How does an antibody grip a surface where charged and oily side chains sit side by side? That was the problem posed by an antitoxin from candidate division MSBL1, whose mostly helical site mixes acidic and basic residues with leucines and aromatic rings. Covering the hydrophobic parts of such a site risks cutting the neighbouring charges off from water.

The target sequence: MSETVERGGEIRKDPNICDGAPVVEGTRTRVLDIVIAFEHEGLSPDEIVDRYPQLDLGDVHSALSYYYKNVEEIKEALRKKDELWAEK

The starting antibody Fv: VH: EVQLQQSGPELVKPGASVKISCKTSGYTSTSSTSYWVKQSLGKSLEWIGGNLILIDFPTYKQFFKGKATLTVDKSSSTAYMELRSLTSEDSAVYYCARSLRGLYTLMDFWGQGTSVTVSS VL: DIVMTQSQKFMSTSVGDRVSVTCKSSQNVRNLLAWYQQKPGQSPKALIYSISNRASGVPDHFTGSGSGTDFTLTISNVQSADLAEYFCQQNTFFGSTFGGGTKLEIK

Computed backbone of the complex, before any changes:
């Protein structure tokens, strides 16, 4: 079985990108940004793709899948952003 | 029709706590945000916080951290706000509100308000 | 916190007039801007979301406009039923803020 792997919307953590936050591989778009757009703003995956032209639909769904599988990590990230907001 | 029914008025003494309920009836999505708003007599609306219902994640205006606790019971479609260590400055009408899916930034449905009076 | 300023606290008008309620934010709020109406003795009611979209059941004589930090609710052909207080609101997930309100009186 030989398979050429094209860009598949993988979620990566790299200490040099967004302080190691989960991002869509090959971009600086955080999973957290997609979660806020989806959950708070109520954007559909298609509308999220429109907002983030570097993403395709598979990337958005990969980010949402990561979110549902890592809810506690995402809640901690949300809590941390909330603390930074509150300092202002 | 979607409706939010809040618990009745509260007359309490300083230092007490109250827990206000907000039951949603009618058809709605569990992936919306539940909001709480304070309005003192003759004053503007004051955002207390919101709770992202699906993951039960509350956020609060800084002033209300430590004062308010927002929770949800998804099985009964009921949101709660507990206010602790009450003082006369907490006397107000408290509203719950809820977004619809696709309009999460909008407080589209509002409860009738719950009057809280803190008296010495 | 993002401060929402409604510079006019009171406005007086007549039936049939056109009025504009203004709202200014201390920061760019993108399209996360809404307007609410509160009639005397009632709960607030959603009017406008995403700057210019009318909420369900809202009459078309209410229009929203603006961008960035400057927003306007326009009430054309004012009706006696429009006697109310009007609030703008920004709603970012981590912090939401209402304007101070504008009370519209009908002569």
């Amino acid at each position: 079985m030989s398979e050429t792997v094209e860009r598949g919307g993988e979620i990566r953590k790299d200490p040099n990108i967004c302080d190691g936050a989960p991002v869509v591989e090959g971009t600086r778009t955080r999973v957290l940004d997609i979660v806020i757009a989806f959950e708070h703003e109520g954007l559909s995956p298609d509308e999220i793709v429109d907002r983030y032209p570097q993403l395709d639909l598979g990337d958005v769904h990969s980010a949402l899948s990561y979110y549902y599988k890592n809810v506690e990590e995402i809640k901690e990230a949300l809590r941390k952003k909330d603390e930074l907001w509150a300092e202002k | 029709e979607v409706q939010l029914q809040q618990s009745g008025p509260e007359l309490v003494k300083p230092g007490a706590s109250v827990k206000i309920s907000c039951k949603t009836s009618g058809y709605t999505s569990t992936s919306s945000t539940s909001y709480w708003v304070k309005q003192s007599l003759g004053k503007s609306l004051e955002w207390i916080g919101g709770n992202l219902i699906l993951i039960d994640f509350p956020t609060y205006k800084q002033f209300f951290k430590g004062k308010a606790t927002l929770t949800v019971d998804k099985s009964s479609s009921t949101a709660y706000m507990e206010l602790r260590s009450l003082t006369s400055e907490d006397s107000a009408v408290y509203y719950c509100a809820r977004s619809l899916r696709g309009l999460y930034t909008l407080m589209d449905f509002w409860g009738q308000g719950t009057s809280v009076t803190v008296s010495s | 916190d993002i401060v929402m300023t409604q510079s006019q606290k009171f406005m007086s008008t007549s039936v049939g007039d056109r009025v504009s309620v203004t709202c200014k934010s201390s920061q760019n709020v993108r399209n996360l801007l809404a307007w609410y109406q509160q009639k005397p003795g009632q709960s607030p009611k959603a009017l406008i979301y995403s700057i210019s979209n009318r909420a369900s059941g809202v009459p078309d004589h209410f229009t929203g406009s603006g961008s960035g930090t400057d927003f306007t609710l326009t009430i054309s052909n004012v009706q006696s039923a429009d006697l109310a207080e009007y609030f703008c609101q920004q709603n970012t997930f981590f912090g939401s803020t209402f304007g101070g309100g504008t009370k519209l009186e009908i002569k």

All structures and outcomes here were computed, and none was confirmed by experiment. HC and LC mark the antibody's heavy and light chains, each numbered sequentially, and residues without a chain label belong to the target. Each candidate was built from the running best and compared with it.

The first candidate changed HC Leu52 to Thr in CDR-H2 and was predicted to weaken binding. The leucine had rested against target Glu39, whereas the variant could not be placed on the target with confidence. Threonine is smaller and more polar, so the position may need more hydrophobic bulk. The starting design remained the running best.

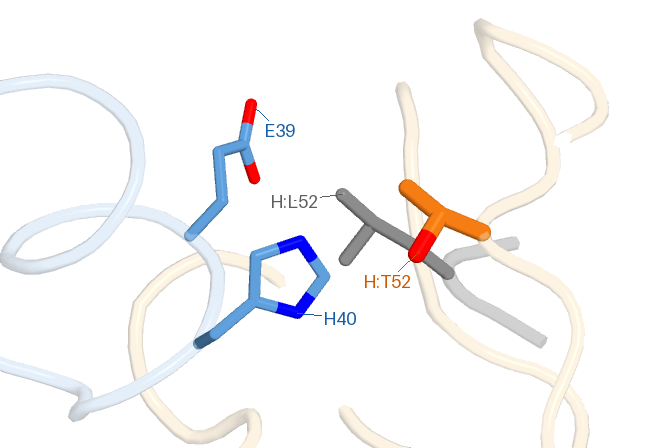
HC Leu52 to Thr beside target Glu39 and His40, with the old side chain in gray, the new one in orange and target residues in blue. In every panel, a dashed line is a polar contact in that particular model; the discussion ignores those that don't recur across predictions.

Changing HC Leu54 to Tyr, in the same loop, was predicted to be neutral. The leucine had only grazed target Glu39, Tyr67 and Tyr68. The new ring settled against Tyr68, but HC Thr105 lost touch with His40, and perhaps the two effects cancelled. The change was not kept.

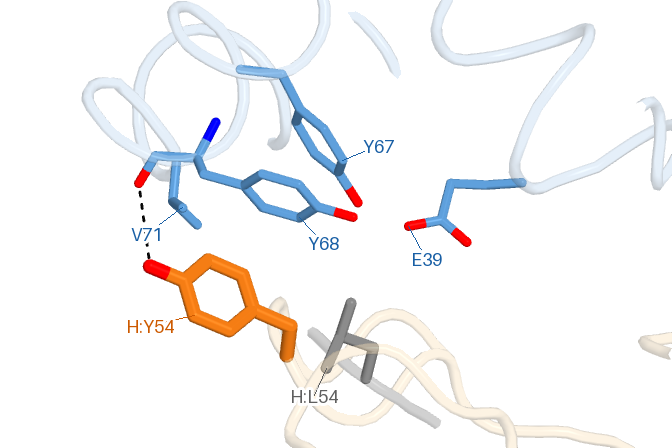
HC Leu54 to Tyr near target Glu39, Tyr67, Tyr68 and Val71.

The next candidate combined HC Ile55 to Val, HC Asp56 to Asn and HC Phe57 to Asp in CDR-H2 with HC Arg101 to Tyr in CDR-H3. It was predicted to be deleterious and was dropped. The isoleucine had packed against target Tyr67, Val71 and Lys75, the phenylalanine against Leu78 and Arg79, and the arginine against Phe38, while the original aspartate merely brushed Lys75. No reliable arrangement emerged for the variant. Lost hydrophobic packing is a plausible cause, though no single change can be blamed.

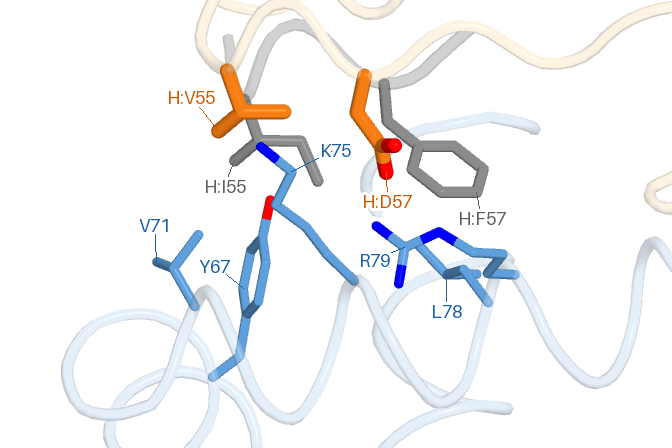
HC Ile55 to Val and HC Phe57 to Asp, overlaid on the earlier pose, with target Tyr67, Val71, Lys75, Leu78 and Arg79.

On its own, HC Ile55 to Tyr was predicted to weaken binding. Besides its packing, the isoleucine had formed a hydrogen bond from its backbone to target Lys75. The variant's placement was uncertain, but a long, flat tyrosine may fit poorly where a compact branched side chain had sat. Isoleucine stayed.

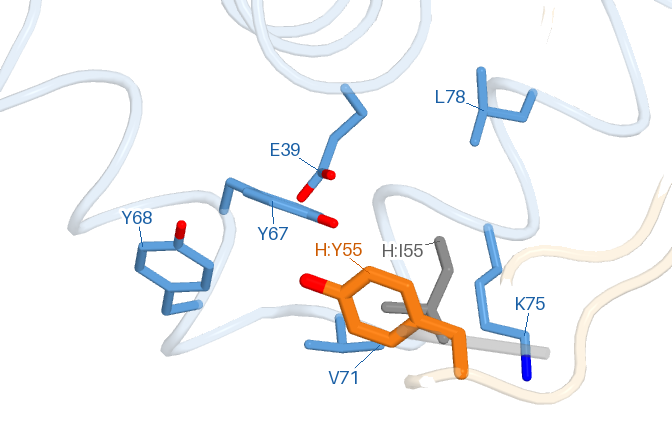
HC Ile55 to Tyr, overlaid on the earlier pose, among target residues including Tyr67, Val71 and Lys75.

HC Phe57 to Arg, HC Thr59 to Gln, HC Gly102 to Lys and LC Phe93 to His, spread over CDR-H2, CDR-H3 and CDR-L3, were together predicted to be deleterious. The threonine had made only glancing contact with target Asp82, as had the glycine with Glu41 and Gly42. Both phenylalanines, however, had leaned on Leu78, and the LC one also on His40. Making both polar may have stripped that leucine of its cover, although there was no trustworthy complex to inspect. The set was discarded.

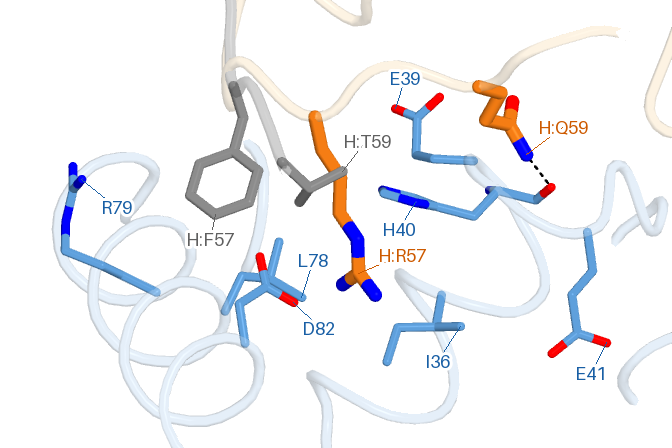
HC Phe57 to Arg and HC Thr59 to Gln, with target residues including His40, Leu78, Arg79 and Asp82.

The single change of HC Phe57 to Ile was predicted to weaken binding and was not retained. Where the ring had lain against target Leu78 and Arg79, isoleucine gave no dependable binding geometry. Since both side chains are hydrophobic, the reach or flat face of the ring probably mattered too.

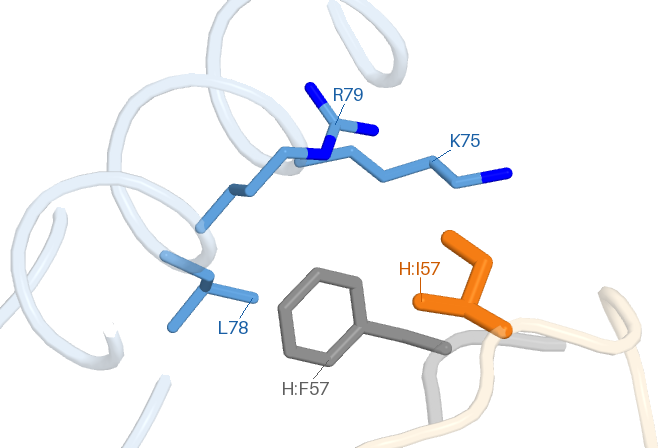
HC Phe57 to Ile, overlaid on the earlier pose, beside target Lys75, Leu78 and Arg79.

Pairing HC Leu52 to Ile with LC Phe93 to Trp was predicted to be neutral. Isoleucine kept the contact with target Glu39 and added His40. Tryptophan stayed against His40 and reached Ile36 and Lys81, but gave up Leu78 and a backbone hydrogen bond to His40. Its neighbour LC Phe94 lost Ile36 and Lys81, so the larger ring seems mostly to have redistributed contacts. Neither change was adopted from this candidate.

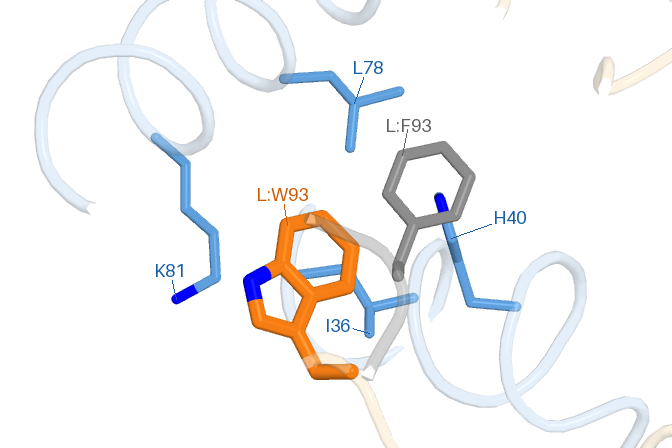
LC Phe93 to Trp with target Ile36, His40, Leu78 and Lys81.

HC Ser31 to Lys in CDR-H1, with LC Asn91 to Tyr in CDR-L3, left predicted binding about the same. The serine had hardly reached target Glu39, while lysine packed against Phe38 and Glu39 and hydrogen-bonded to the Phe38 backbone. The tyrosine found no steady partner, and hydrogen bonds to His40 disappeared at both LC positions 91 and 93. Gains on one chain apparently offset losses on the other, and the starting design still stood.

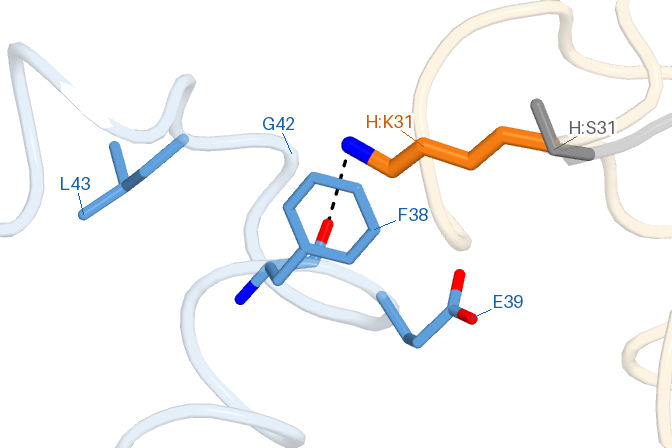
HC Ser31 to Lys near target Phe38, Glu39, Gly42 and Leu43.

Within CDR-H3, HC Leu103 to His and HC Thr105 to Gly were predicted to strengthen binding. The leucine had had no stable contact, and histidine only skimmed target Gly42. Glycine exchanged the threonine's packing against His40 and Glu41 for a backbone-to-backbone hydrogen bond with Glu41, and HC Tyr104 gained a similar bond with Gly42. Removing a side chain may have let the two main chains approach, outweighing some contacts lost in CDR-L3, but the changes were not tested separately. This candidate became the running best.

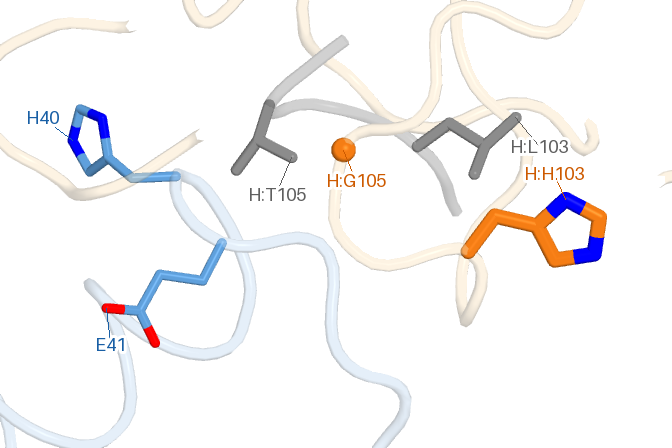
HC Thr105 to Gly and HC Leu103 to His, with target His40 and Glu41.

On that background, HC Phe57 to Glu was predicted to be strongly deleterious. The ring had been touching target Lys75, Leu78 and Arg79, and the variant could not be positioned reliably. An acid might look like a natural partner for lysine and arginine, but their long hydrocarbon stems also offer a surface for packing, which seems to have counted for more here. Phenylalanine was retained.

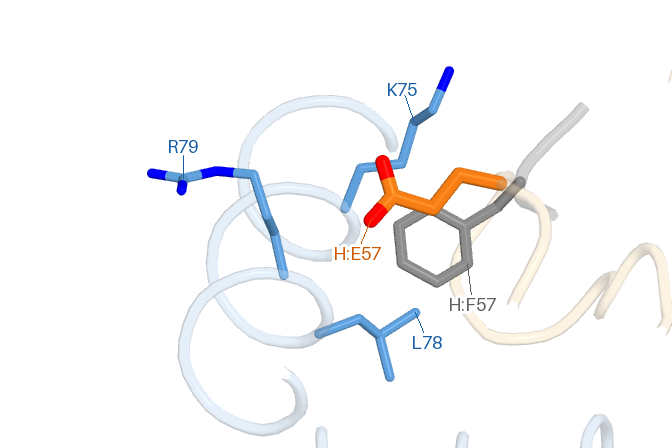
HC Phe57 to Glu, overlaid on the earlier pose, beside target Lys75, Leu78 and Arg79.

LC Thr92 to Ser, which removes a methyl group from CDR-L3, was predicted to be beneficial. Neither residue touched the target consistently, so the contacts do not explain the result. The serine was carried forward.

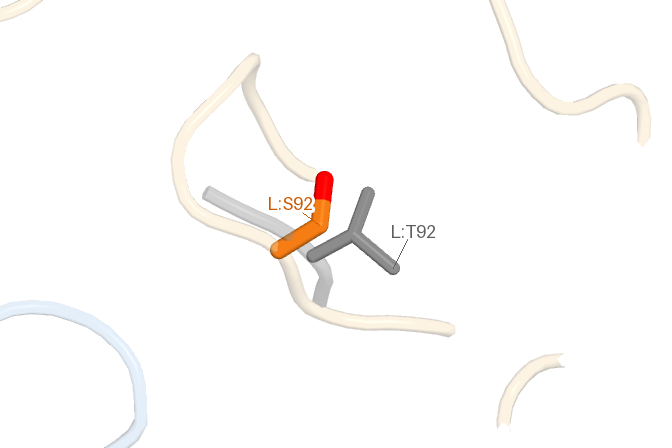
LC Thr92 to Ser, with no target residue near enough to be drawn.

Next door, LC Phe93 to Asn was predicted to weaken binding. In the running best, this ring lay among target Ile36, His40, Leu78, Lys81 and Asp82, whereas asparagine packed only against Trp85. LC Phe94 picked up Leu78, apparently too little to replace the lost surface, and the candidate was set aside.

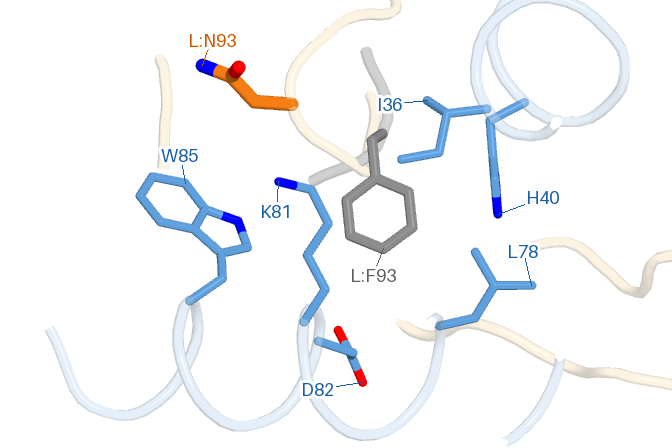
LC Phe93 to Asn with target Ile36, His40, Leu78, Lys81, Asp82 and Trp85.

Another candidate joined HC Leu52 to Ile, HC Tyr104 to Gly, LC Phe93 to Asn and LC Gly95 to Tyr, and it was predicted to strengthen binding. Isoleucine preserved the contacts with target Glu39 and His40. The new glycine gave up a backbone bond to Gly42 and packing against Leu43 and Glu47. In CDR-L3, asparagine again met Trp85, now also hydrogen-bonding through its backbone to Glu41. The new tyrosine, at a position previously without steady contact, bonded to Asp82 and lay against Trp85. Elsewhere, LC Phe94 gained Ile36 and HC Tyr35 bonded to the His40 backbone.

A change that was unfavorable alone thus belonged to a favorable set. The added tyrosine may have compensated for the missing phenylalanine, though nothing isolated its contribution. All four changes entered the running best.

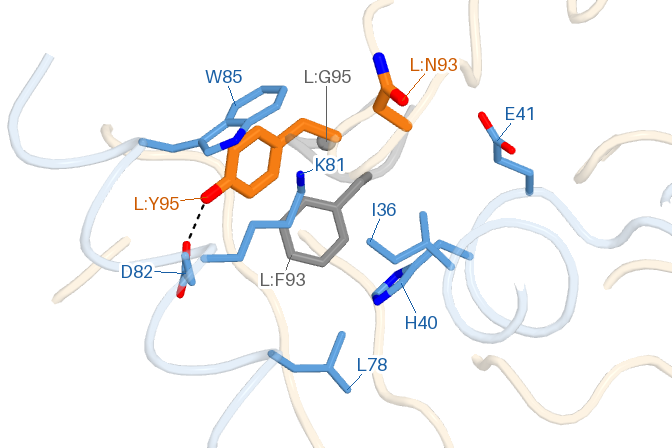
LC Phe93 to Asn and LC Gly95 to Tyr, with target residues including His40, Glu41, Asp82 and Trp85.

HC Ser32 to Tyr and HC Tyr35 to Arg in CDR-H1, with HC Ile52 to Val and HC Ile55 to Val, were predicted to be deleterious. Arginine maintained the bond to the target's His40 backbone, but the serine's bond to Glu39 vanished with nothing in its place. HC Val52 no longer reached His40, and HC Val55 held Val71 while trading Tyr67 and Lys75 for Tyr68. Shorter side chains and poorer hydrogen bonding around Glu39 could both have contributed. None was kept.

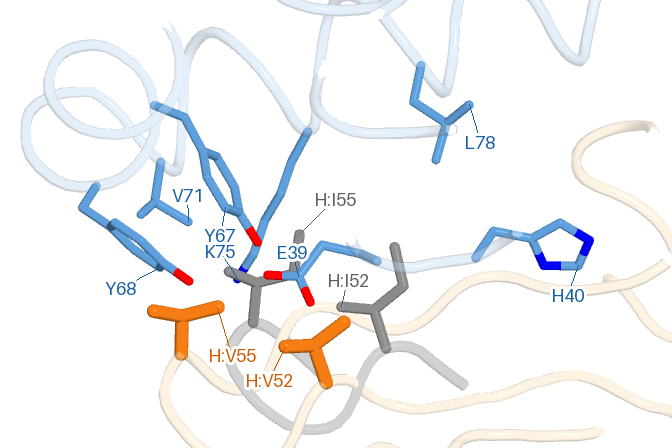
HC Ile55 to Val and HC Ile52 to Val, with target residues including Glu39, His40, Tyr67, Val71 and Lys75.

The combination of HC Leu54 to Arg, LC Leu32 to Tyr, LC Ser92 to Thr and LC Tyr95 to Pro was predicted to weaken binding. Arginine stayed against target Tyr68 and added a salt bridge to Glu39, the CDR-L1 tyrosine swapped Glu41 for Leu43 and Arg51, and LC position 92 still only brushed Glu41. Proline, however, lost Asp82 and Trp85, and CDR-H3 lost its main-chain pairing with Glu41 and Gly42, bonding to Glu47 instead. Those losses probably outweighed the salt bridge, and the running best was unchanged.

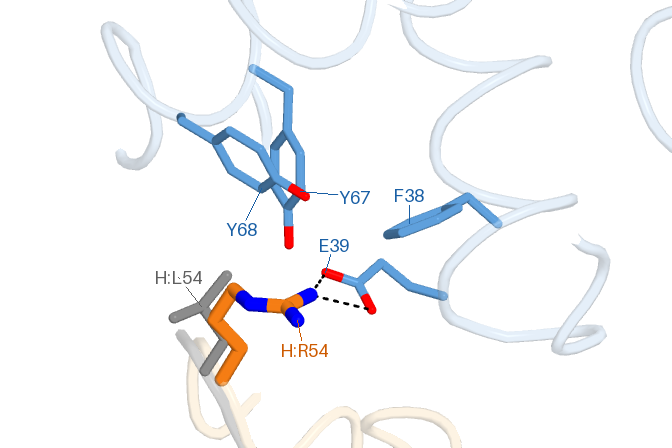
HC Leu54 to Arg near target Phe38, Glu39, Tyr67 and Tyr68.

The best design overall therefore carried HC Leu52 to Ile, HC Leu103 to His, HC Tyr104 to Gly, HC Thr105 to Gly, LC Thr92 to Ser, LC Phe93 to Asn and LC Gly95 to Tyr. It was predicted to bind far better than the start, with moderate confidence in the modelled interface.

Its sequence: VH: EVQLQQSGPELVKPGASVKISCKTSGYTSTSSTSYWVKQSLGKSLEWIGGNIILIDFPTYKQFFKGKATLTVDKSSSTAYMELRSLTSEDSAVYYCARSLRGHGGLMDFWGQGTSVTVSS VL: DIVMTQSQKFMSTSVGDRVSVTCKSSQNVRNLLAWYQQKPGQSPKALIYSISNRASGVPDHFTGSGSGTDFTLTISNVQSADLAEYFCQQNSNFYSTFGGGTKLEIK

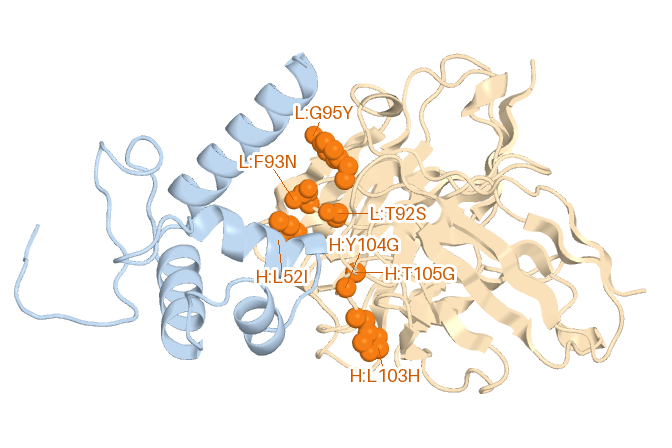
The whole final complex, with the target in pale blue, the antibody in pale orange and side chains that differ from the start as orange spheres.

For this target, the predictions favored a hydrophobic CDR-H2: leucine or isoleucine at HC 52 against Glu39 and His40, isoleucine at HC 55 against Tyr67, Val71 and Lys75, and phenylalanine at HC 57 across Lys75, Leu78 and Arg79. They also favored hydrogen bonds along the target backbone from Phe38 to Gly42, supplied largely by CDR-H1 and a glycine-rich CDR-H3, including HC Gly102 and HC Gly105. In CDR-L3, they favored serine at LC 92 and aromatic rings at LC 94 and 95 against Trp85, with the tyrosine also bonding to Asp82. The support for the glycines and these rings came from combined changes and modelled contacts, so it is less direct. The predictions argued against threonine at HC 52, tyrosine at HC 55, removing the LC 93 ring without other changes, and above all replacing the HC 57 ring with an acid, however inviting the nearby positive charges looked.